# Fitting a minibinder to a plastocyanin/azurin family protein

A tryptophan, set in a loop just after two prolines, marked the binding site on this target, a copper binding protein of the plastocyanin/azurin family from Methanococcoides. A 72-residue minibinder was varied against it in steps, each made on the best design so far. All structures and binding outcomes were computed, and none was measured.

Target sequence: MAGCIGDNGDEVPVDNETPVDVPDENISEDDDVPVDENGDVIEPQTYMIRLGRLDRYAAIPNYLEINRGDTIIWRNEMKERKLLFEVISEDNLWEEERIAPGMQFNYTFTEQGAYNFTVPPWDAMNHTVIVK

Starting binder: NRYRMMLMALFLRYFEQIEENPENAERILRELKREAAKIPLSPKDQERFRMWVDDAREVAKEALEEMRKAAQ

Predicted starting complex, target first:
């Protein structure tokens, strides 16, 4: 194809050869791509919610605002006691996730909303994630 | 899930007593179990409660061991 010179197309060259092995393009027509205050695309971010840090029965942070496409890692940071933490999604994002000491669980949020989580019986581990 | 929240609040009140008086843990756990029996629980929440009780017992055991070491 002659004329694939960049000046006749502000078109981004599309890789026609490997559509399967490439992570999906974020070019879908109806996808709202998160942008910052300057209009720049926000790259997906990863956040951590620490459970049992310093052997305290708390979630840190207990409130977090993220964008669609962001990932949260829940990490059980208990060191002296071998307590399992069951993280319950009150919005039914998963059925059952139990996290052993030193282990972690991650989840990538794709839908806007307010999501609440509990870690029974520890009420200081209740937390909320807002997905914009 | 009002009943689970009631059970959690009940457990935490007794857990605090166990932390303050670990030598009395079995008596305190017996009273906790008696009170918890008044709450209609799903089988899953019954299992959770059993696990929480076991955890509390281990916490008391560890606290007593620490007290014994400090006294020696």
């Amino acid at each position: 194809m002659a004329g694939c010179i960049g000046d006749n197309g502000d078109e981004v060259p599309v890789d026609n050869e490997t559509p399967v092995d490439v992570p999906d393009e974020n070019i879908s027509e109806d996808d709202d791509v998160p942008v910052d205050e300057n209009g720049d695309v926000i790259e997906p971010q990863t956040y951590m919610i620490r459970l049992g840090r310093l052997d305290r029965y708390a979630a840190i942070p207990n409130y977090l605002e993220i964008n669609r496409g962001d990932t949260i890692i829940w990490r059980n940071e208990m060191k002296e006691r071998k307590l399992l933490f069951e993280v319950i999604s009150e919005d039914n994002l998963w059925e059952e996730e139990r996290i052993a000491p030193g282990m972690q669980f991650n989840y990538t949020f794709t839908e806007q909303g307010a999501y609440n989580f509990t870690v029974p019986p520890w009420d200081a581990m209740n937390h909320t994630v807002i997905v914009k | 899930n009002r009943y689970r929240m009631m059970l959690m609040a009940l457990f935490l009140r007794y857990f605090e007593q166990i932390e303050e008086n670990p030598e009395n843990a079995e008596r305190i756990l017996r009273e906790l179990k008696r009170e918890a029996a008044k709450i209609p629980l799903s089988p899953k929440d019954q299992e959770r409660f059993r696990m929480w009780v076991d955890d509390a017992r281990e916490v008391a055991k560890e606290a007593l061991e620490e007290m014994r070491k400090a006294a020696q």

In the starting model, M8, F11, L12 and F15 of binder helix 1 covered the target's loop residues Y57, P120, P121 and W122. On binder helix 3, K44, E47 and R48 formed salt bridges with the target's strand residues E96, R98 and E86, respectively. Further along, M51 lay against target R98, W52 against the prolines, D55 against target L83 and V59 against target R81.

## The target's R81 loop and aromatic patch

The binder with A63L was predicted to bind far more avidly than the starting design. The alanine, on helix 3, had made no lasting contact, whereas leucine reached target R81. Binder E66 also gained a salt bridge with R81, though it came near the like charge of target E80. Arginine has a hydrocarbon stem beneath its charged tip, which probably gave leucine a useful surface to rest on. A63L was carried forward.

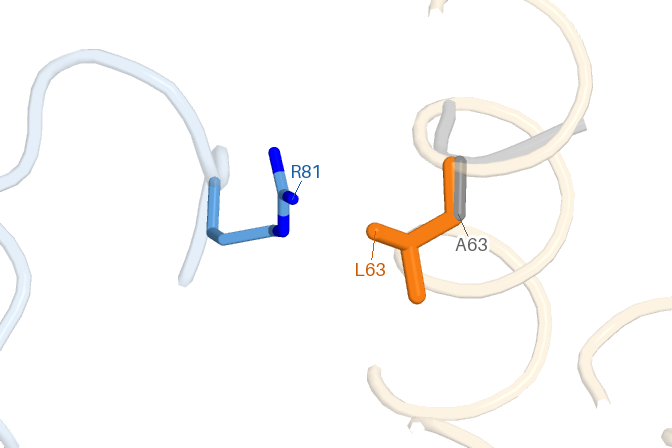
A63L beside target R81, with the old binder laid onto the new pose, the old side chain in gray, the new one in orange and the target's residues in blue. Each close-up shows one of several predicted models, with close polar atoms joined by dashes; the discussion ignores those that don't recur across predictions.

If tested, F15Y was expected to come out far behind the best design so far. The phenylalanine on helix 1 had nestled against target Y57 and W122, but with tyrosine the binder could not be placed reliably. A hydroxyl can be costly to bury without a well-positioned partner, and that may have mattered in this version of the binder. The replacement was dropped.

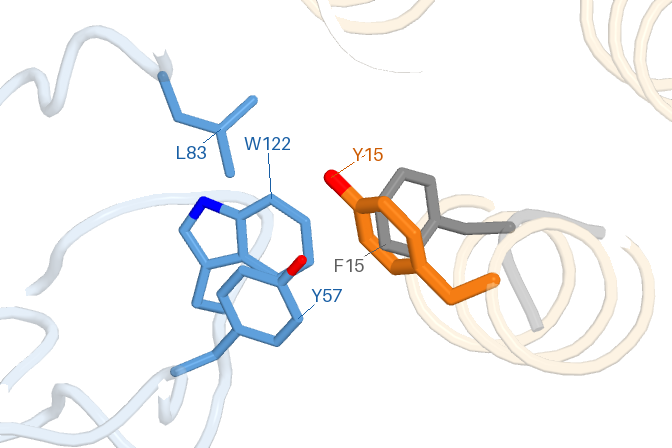
F15Y laid onto the earlier design's pose, with target Y57, L83 and W122.

The binder carrying L63Y greatly underperformed the best design so far in predicted binding. Like leucine, tyrosine lay against target R81. Elsewhere, binder R4 gained a salt bridge with target E90, and binder E19 lost a hydrogen bond to target Y57. These distant changes suggested that the larger ring had shifted the whole binder. L63 stayed.

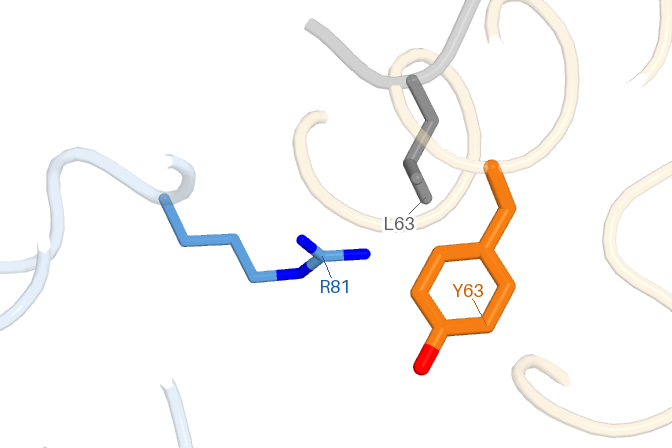
L63Y next to target R81.

## Binder helix 3 and its neighbours on helix 1

For P43A, predicted affinity remained about that of the best design so far. Neither proline nor alanine, near the start of helix 3, kept any contact with the target, which probably explained the indifference. P43 was retained.

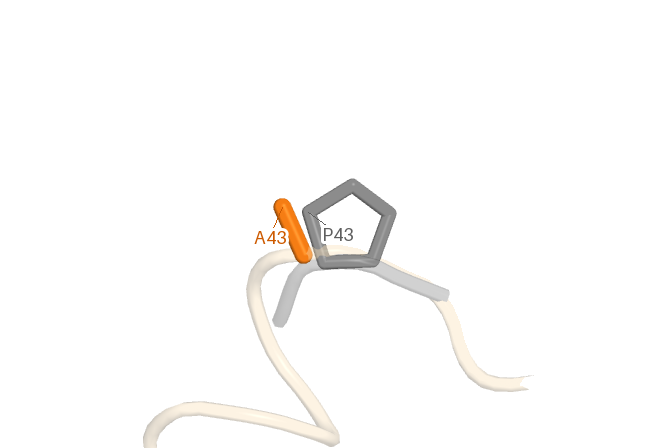
P43A, with no target residue near enough to be drawn.

The next step tried F15Y+D55Q, and modelled binding rose. Binder Y15 kept phenylalanine's packing against target Y57 and W122 and added a hydrogen bond to Y57. Where binder D55 had touched only target L83, Q55 also reached L84 and hydrogen-bonded to its backbone. Binder R48 gained packing against target E86, and binder E62 formed a salt bridge with target R81.

F15Y alone had fared very poorly on the same background, so D55Q changed how that tyrosine was received. The longer, neutral glutamine may have settled the binder where the hydroxyl could find a partner. D55Q was never tried alone, however, so whether tyrosine added anything remained unknown. Both replacements were carried forward.

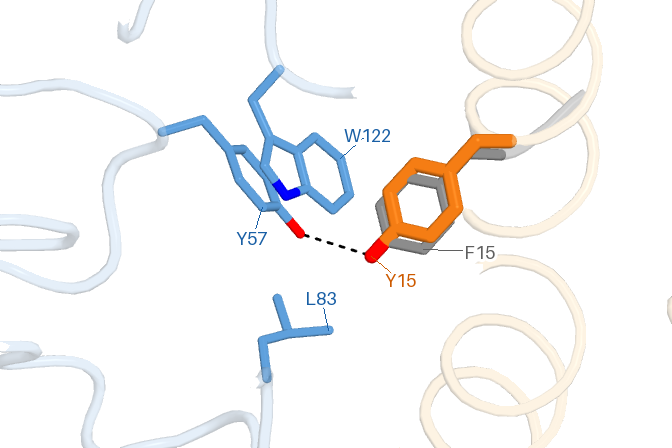
F15Y with target Y57, L83 and W122.

## The target's charged strands

The binder with E47D was expected to bind far less avidly than the best design so far. Aspartate preserved the salt bridge to target R98 but sat near the negative charge of target E96, which lost its salt bridge with binder K44. New contacts, from binder R4 to target E90 and binder R48 to target I88, did not make up the difference. Glutamate's extra carbon probably let it reach R98 while staying clear of E96. E47 stayed.

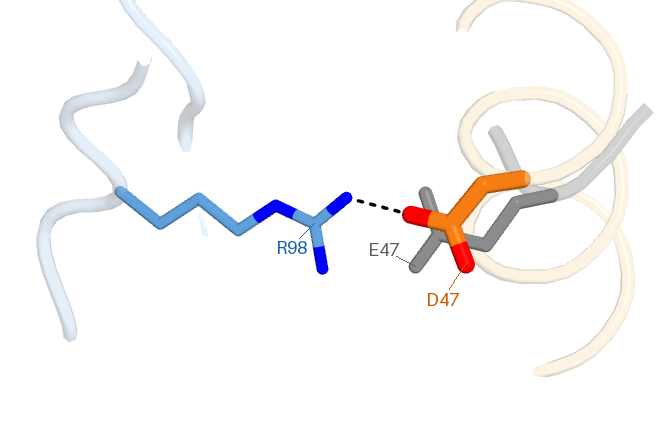
E47D beside target R98.

## The loops around target W122 and R81

L12V+E62Q was predicted to finish behind the best design so far. Binder L12 had spanned target P121, W122 and D123, and the shorter valine no longer reached D123. Binder Q62 gave up glutamate's packing and salt bridge with target R81, instead resting on K82 and hydrogen-bonding to its backbone. Binder R48 also lost its packing against target E86. Lost reach, lost charge or both could have been responsible, and neither replacement was kept.

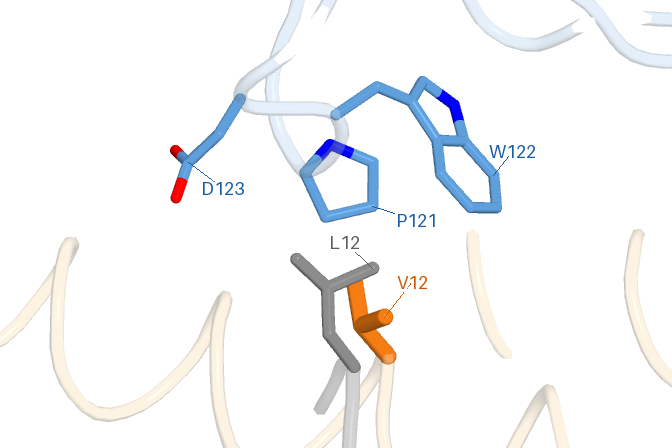
L12V with target P121, W122 and D123.

Carrying Y15R+E19G, the binder fell far short of the best design so far in computed binding. Binder Y15 had engaged target Y57 and W122, while E19 had only grazed Y57. The variant had no dependable placement. Arginine may have suited the aromatic patch poorly, or glycine may have loosened helix 1. The pair was discarded.

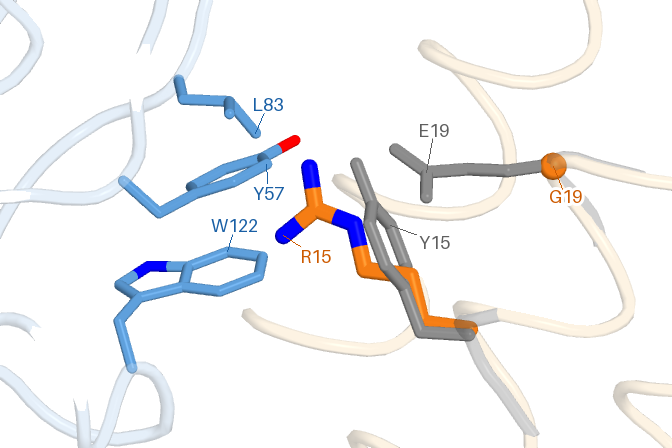
Y15R+E19G laid onto the earlier design's pose, with target Y57, L83 and W122.

With E62D, predicted affinity was greatly diminished from the best design so far. Binder E62 had both lain along target R81 and paired with its charge, whereas the aspartate variant gave no trustworthy arrangement. As at binder position 47, the charge was unchanged and the side chain shorter, so reach seemed to matter. E62 remained.

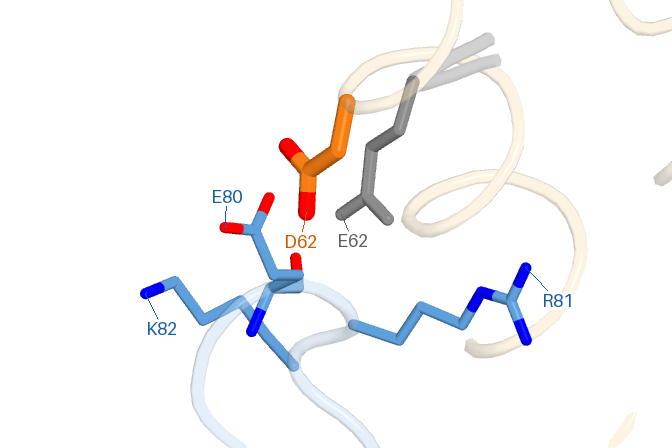
E62D with target E80, R81 and K82.

Q55R came next, and modelled binding dropped sharply. Binder Q55 had fitted against target L83 and L84 and bonded to the L84 backbone, but with arginine the binder's position became uncertain. A longer, positive side chain may have been hard to accommodate in a loop that already carried target R81 and K82. Q55 was kept.

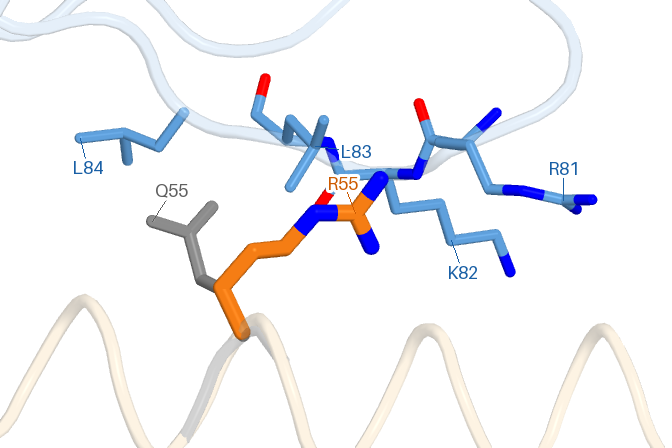
Q55R laid onto the earlier design's pose, with target R81, K82, L83 and L84.

## The target's proline pair

The binder with M8S+E16G was predicted to bind more avidly than the best design so far. Binder M8 had covered target P120 and P121. The smaller serine touched only P121, and binder R4 now lay against P120. Binder position 16 made no lasting contact before or after. Removing methionine may have made room for R4, but the replacements were never separated, so neither could take the credit. Both were carried forward.

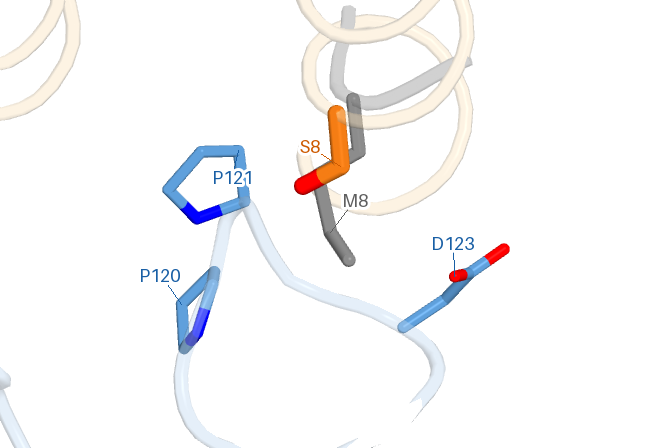
M8S with target P120, P121 and D123.

## From the target's strands to its R81 loop

In a test, M51K+L63F was expected to trail far behind the best design so far. Binder M51 had rested on target L84 and R98, and L63 on target R81. No reliable complex emerged for the variant. Lysine may have been repelled by R98, and phenylalanine recalled the poor result with tyrosine at binder position 63. Neither was adopted.

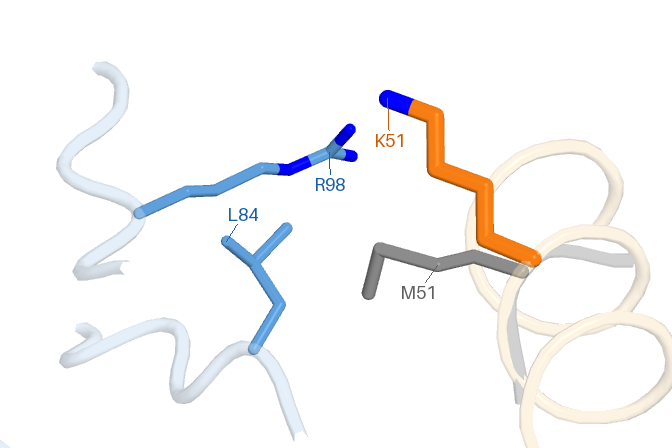
M51K laid onto the earlier design's pose, with target L84 and R98.

The binder carrying E19F+R48S did far worse than the best design so far in predicted binding. Binder E19 had only brushed target Y57, but R48 had packed against target E86 and formed a salt bridge with it. The variant could not be positioned with confidence. Serine's inability to supply that bridge was a plausible cause, although the new phenylalanine could also have interfered. The pair was set aside.

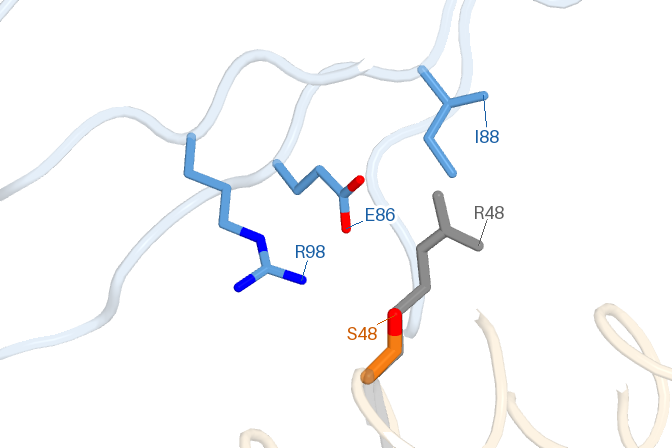
R48S laid onto the earlier design's pose, with target E86, I88 and R98.

For K44L+E62K, computed affinity was far below that of the best design so far. Binder L44 lost lysine's salt bridge with target E96 and only skimmed E96 and R98. Binder K62 left target R81 to pair with E80. Binder E19 took up a bridge to R81 and F11 reached target W122, but binder R4, R48 and M51 lost packing against target P120, E86 and R98, respectively. The new charge pairs apparently could not replace the old arrangement, and both replacements were dropped.

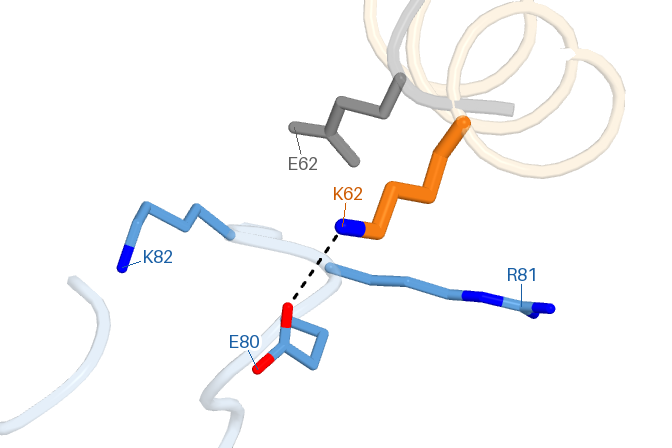
E62K with target E80, R81 and K82.

Another step tried R48F+E62V, and modelled binding fell steeply. Binder F48 lay on target E86 and I88 without arginine's salt bridge, while V62 lost glutamate's hold on target R81 and scarcely reached E80. Among other shifts, binder E19 paired with R81, binder E66 approached the like charge of E80, and binder L12 and M51 slipped off target D123 and R98. Hydrophobic side chains seemed poor substitutes opposite charged partners, though the loss could not be apportioned. Neither was kept.

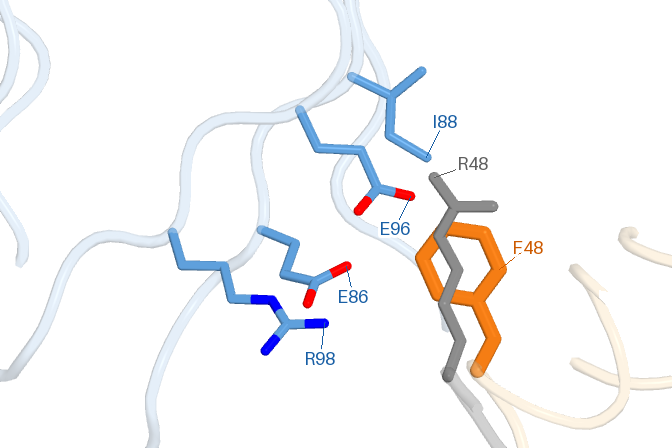
R48F with target E86, I88, E96 and R98.

The binder with F11I+E66Q was expected to bind much less avidly than the best design so far. Isoleucine kept phenylalanine's contact with target P121, but binder Q66 lost the salt bridge to target R81 and merely brushed E80. Binder E62 also lost its bridge to R81, and binder L12 left target D123, while binder E19 paired with R81 and binder Y15 and V59 met target L83. Disrupted charge pairing around R81 was a reasonable explanation, although F11I could have contributed. The pair was rejected.

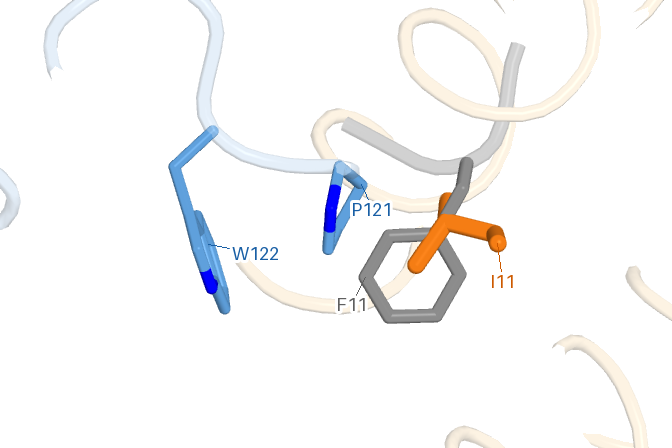
F11I with target P121 and W122.

## The whole interface

The best design overall carried M8S+F15Y+E16G+D55Q+A63L. It was predicted to bind far better than the starting design, and its interface was modelled with confidence.

Final binder: NRYRMMLSALFLRYYGQIEENPENAERILRELKREAAKIPLSPKDQERFRMWVDQAREVAKELLEEMRKAAQ

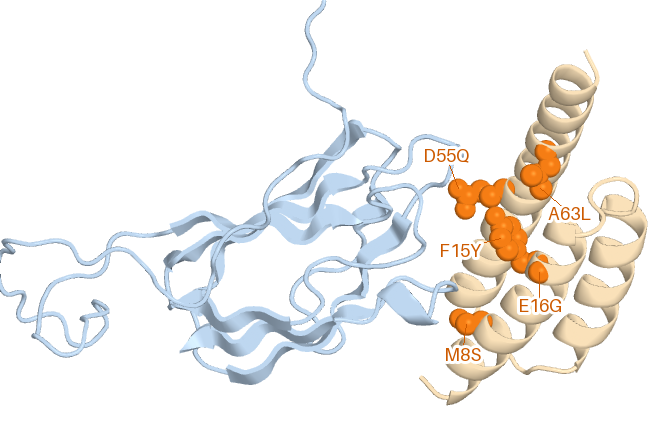
The final complex, with the target in pale blue, the binder in pale orange and the side chains that differ from the start as orange spheres.

Around target R81, the predictions favored leucine at binder position 63 with glutamates at 62 and 66. Along the strands, they favored complementary charges with enough reach: binder K44, E47 and R48 opposite target E96, R98 and E86. Between these regions, the preferred side chains were neutral, with binder M51 against target L84 and R98 and binder Q55 bonded to the L84 backbone.

Over the target's prolines and aromatic patch, the favored design placed binder F11, L12 and W52, the last of which was never varied. Binder position 15 suited an aromatic ring, with tyrosine favored only alongside Q55, and a small serine served at 8 when accompanied by G16.

The predictions argued against shortening binder E47 or E62, or placing tyrosine at 63 or arginine at 55. Every paired step that removed a salt-bridging charge at 44, 48, 62 or 66 also lowered predicted binding, even when new contacts appeared elsewhere.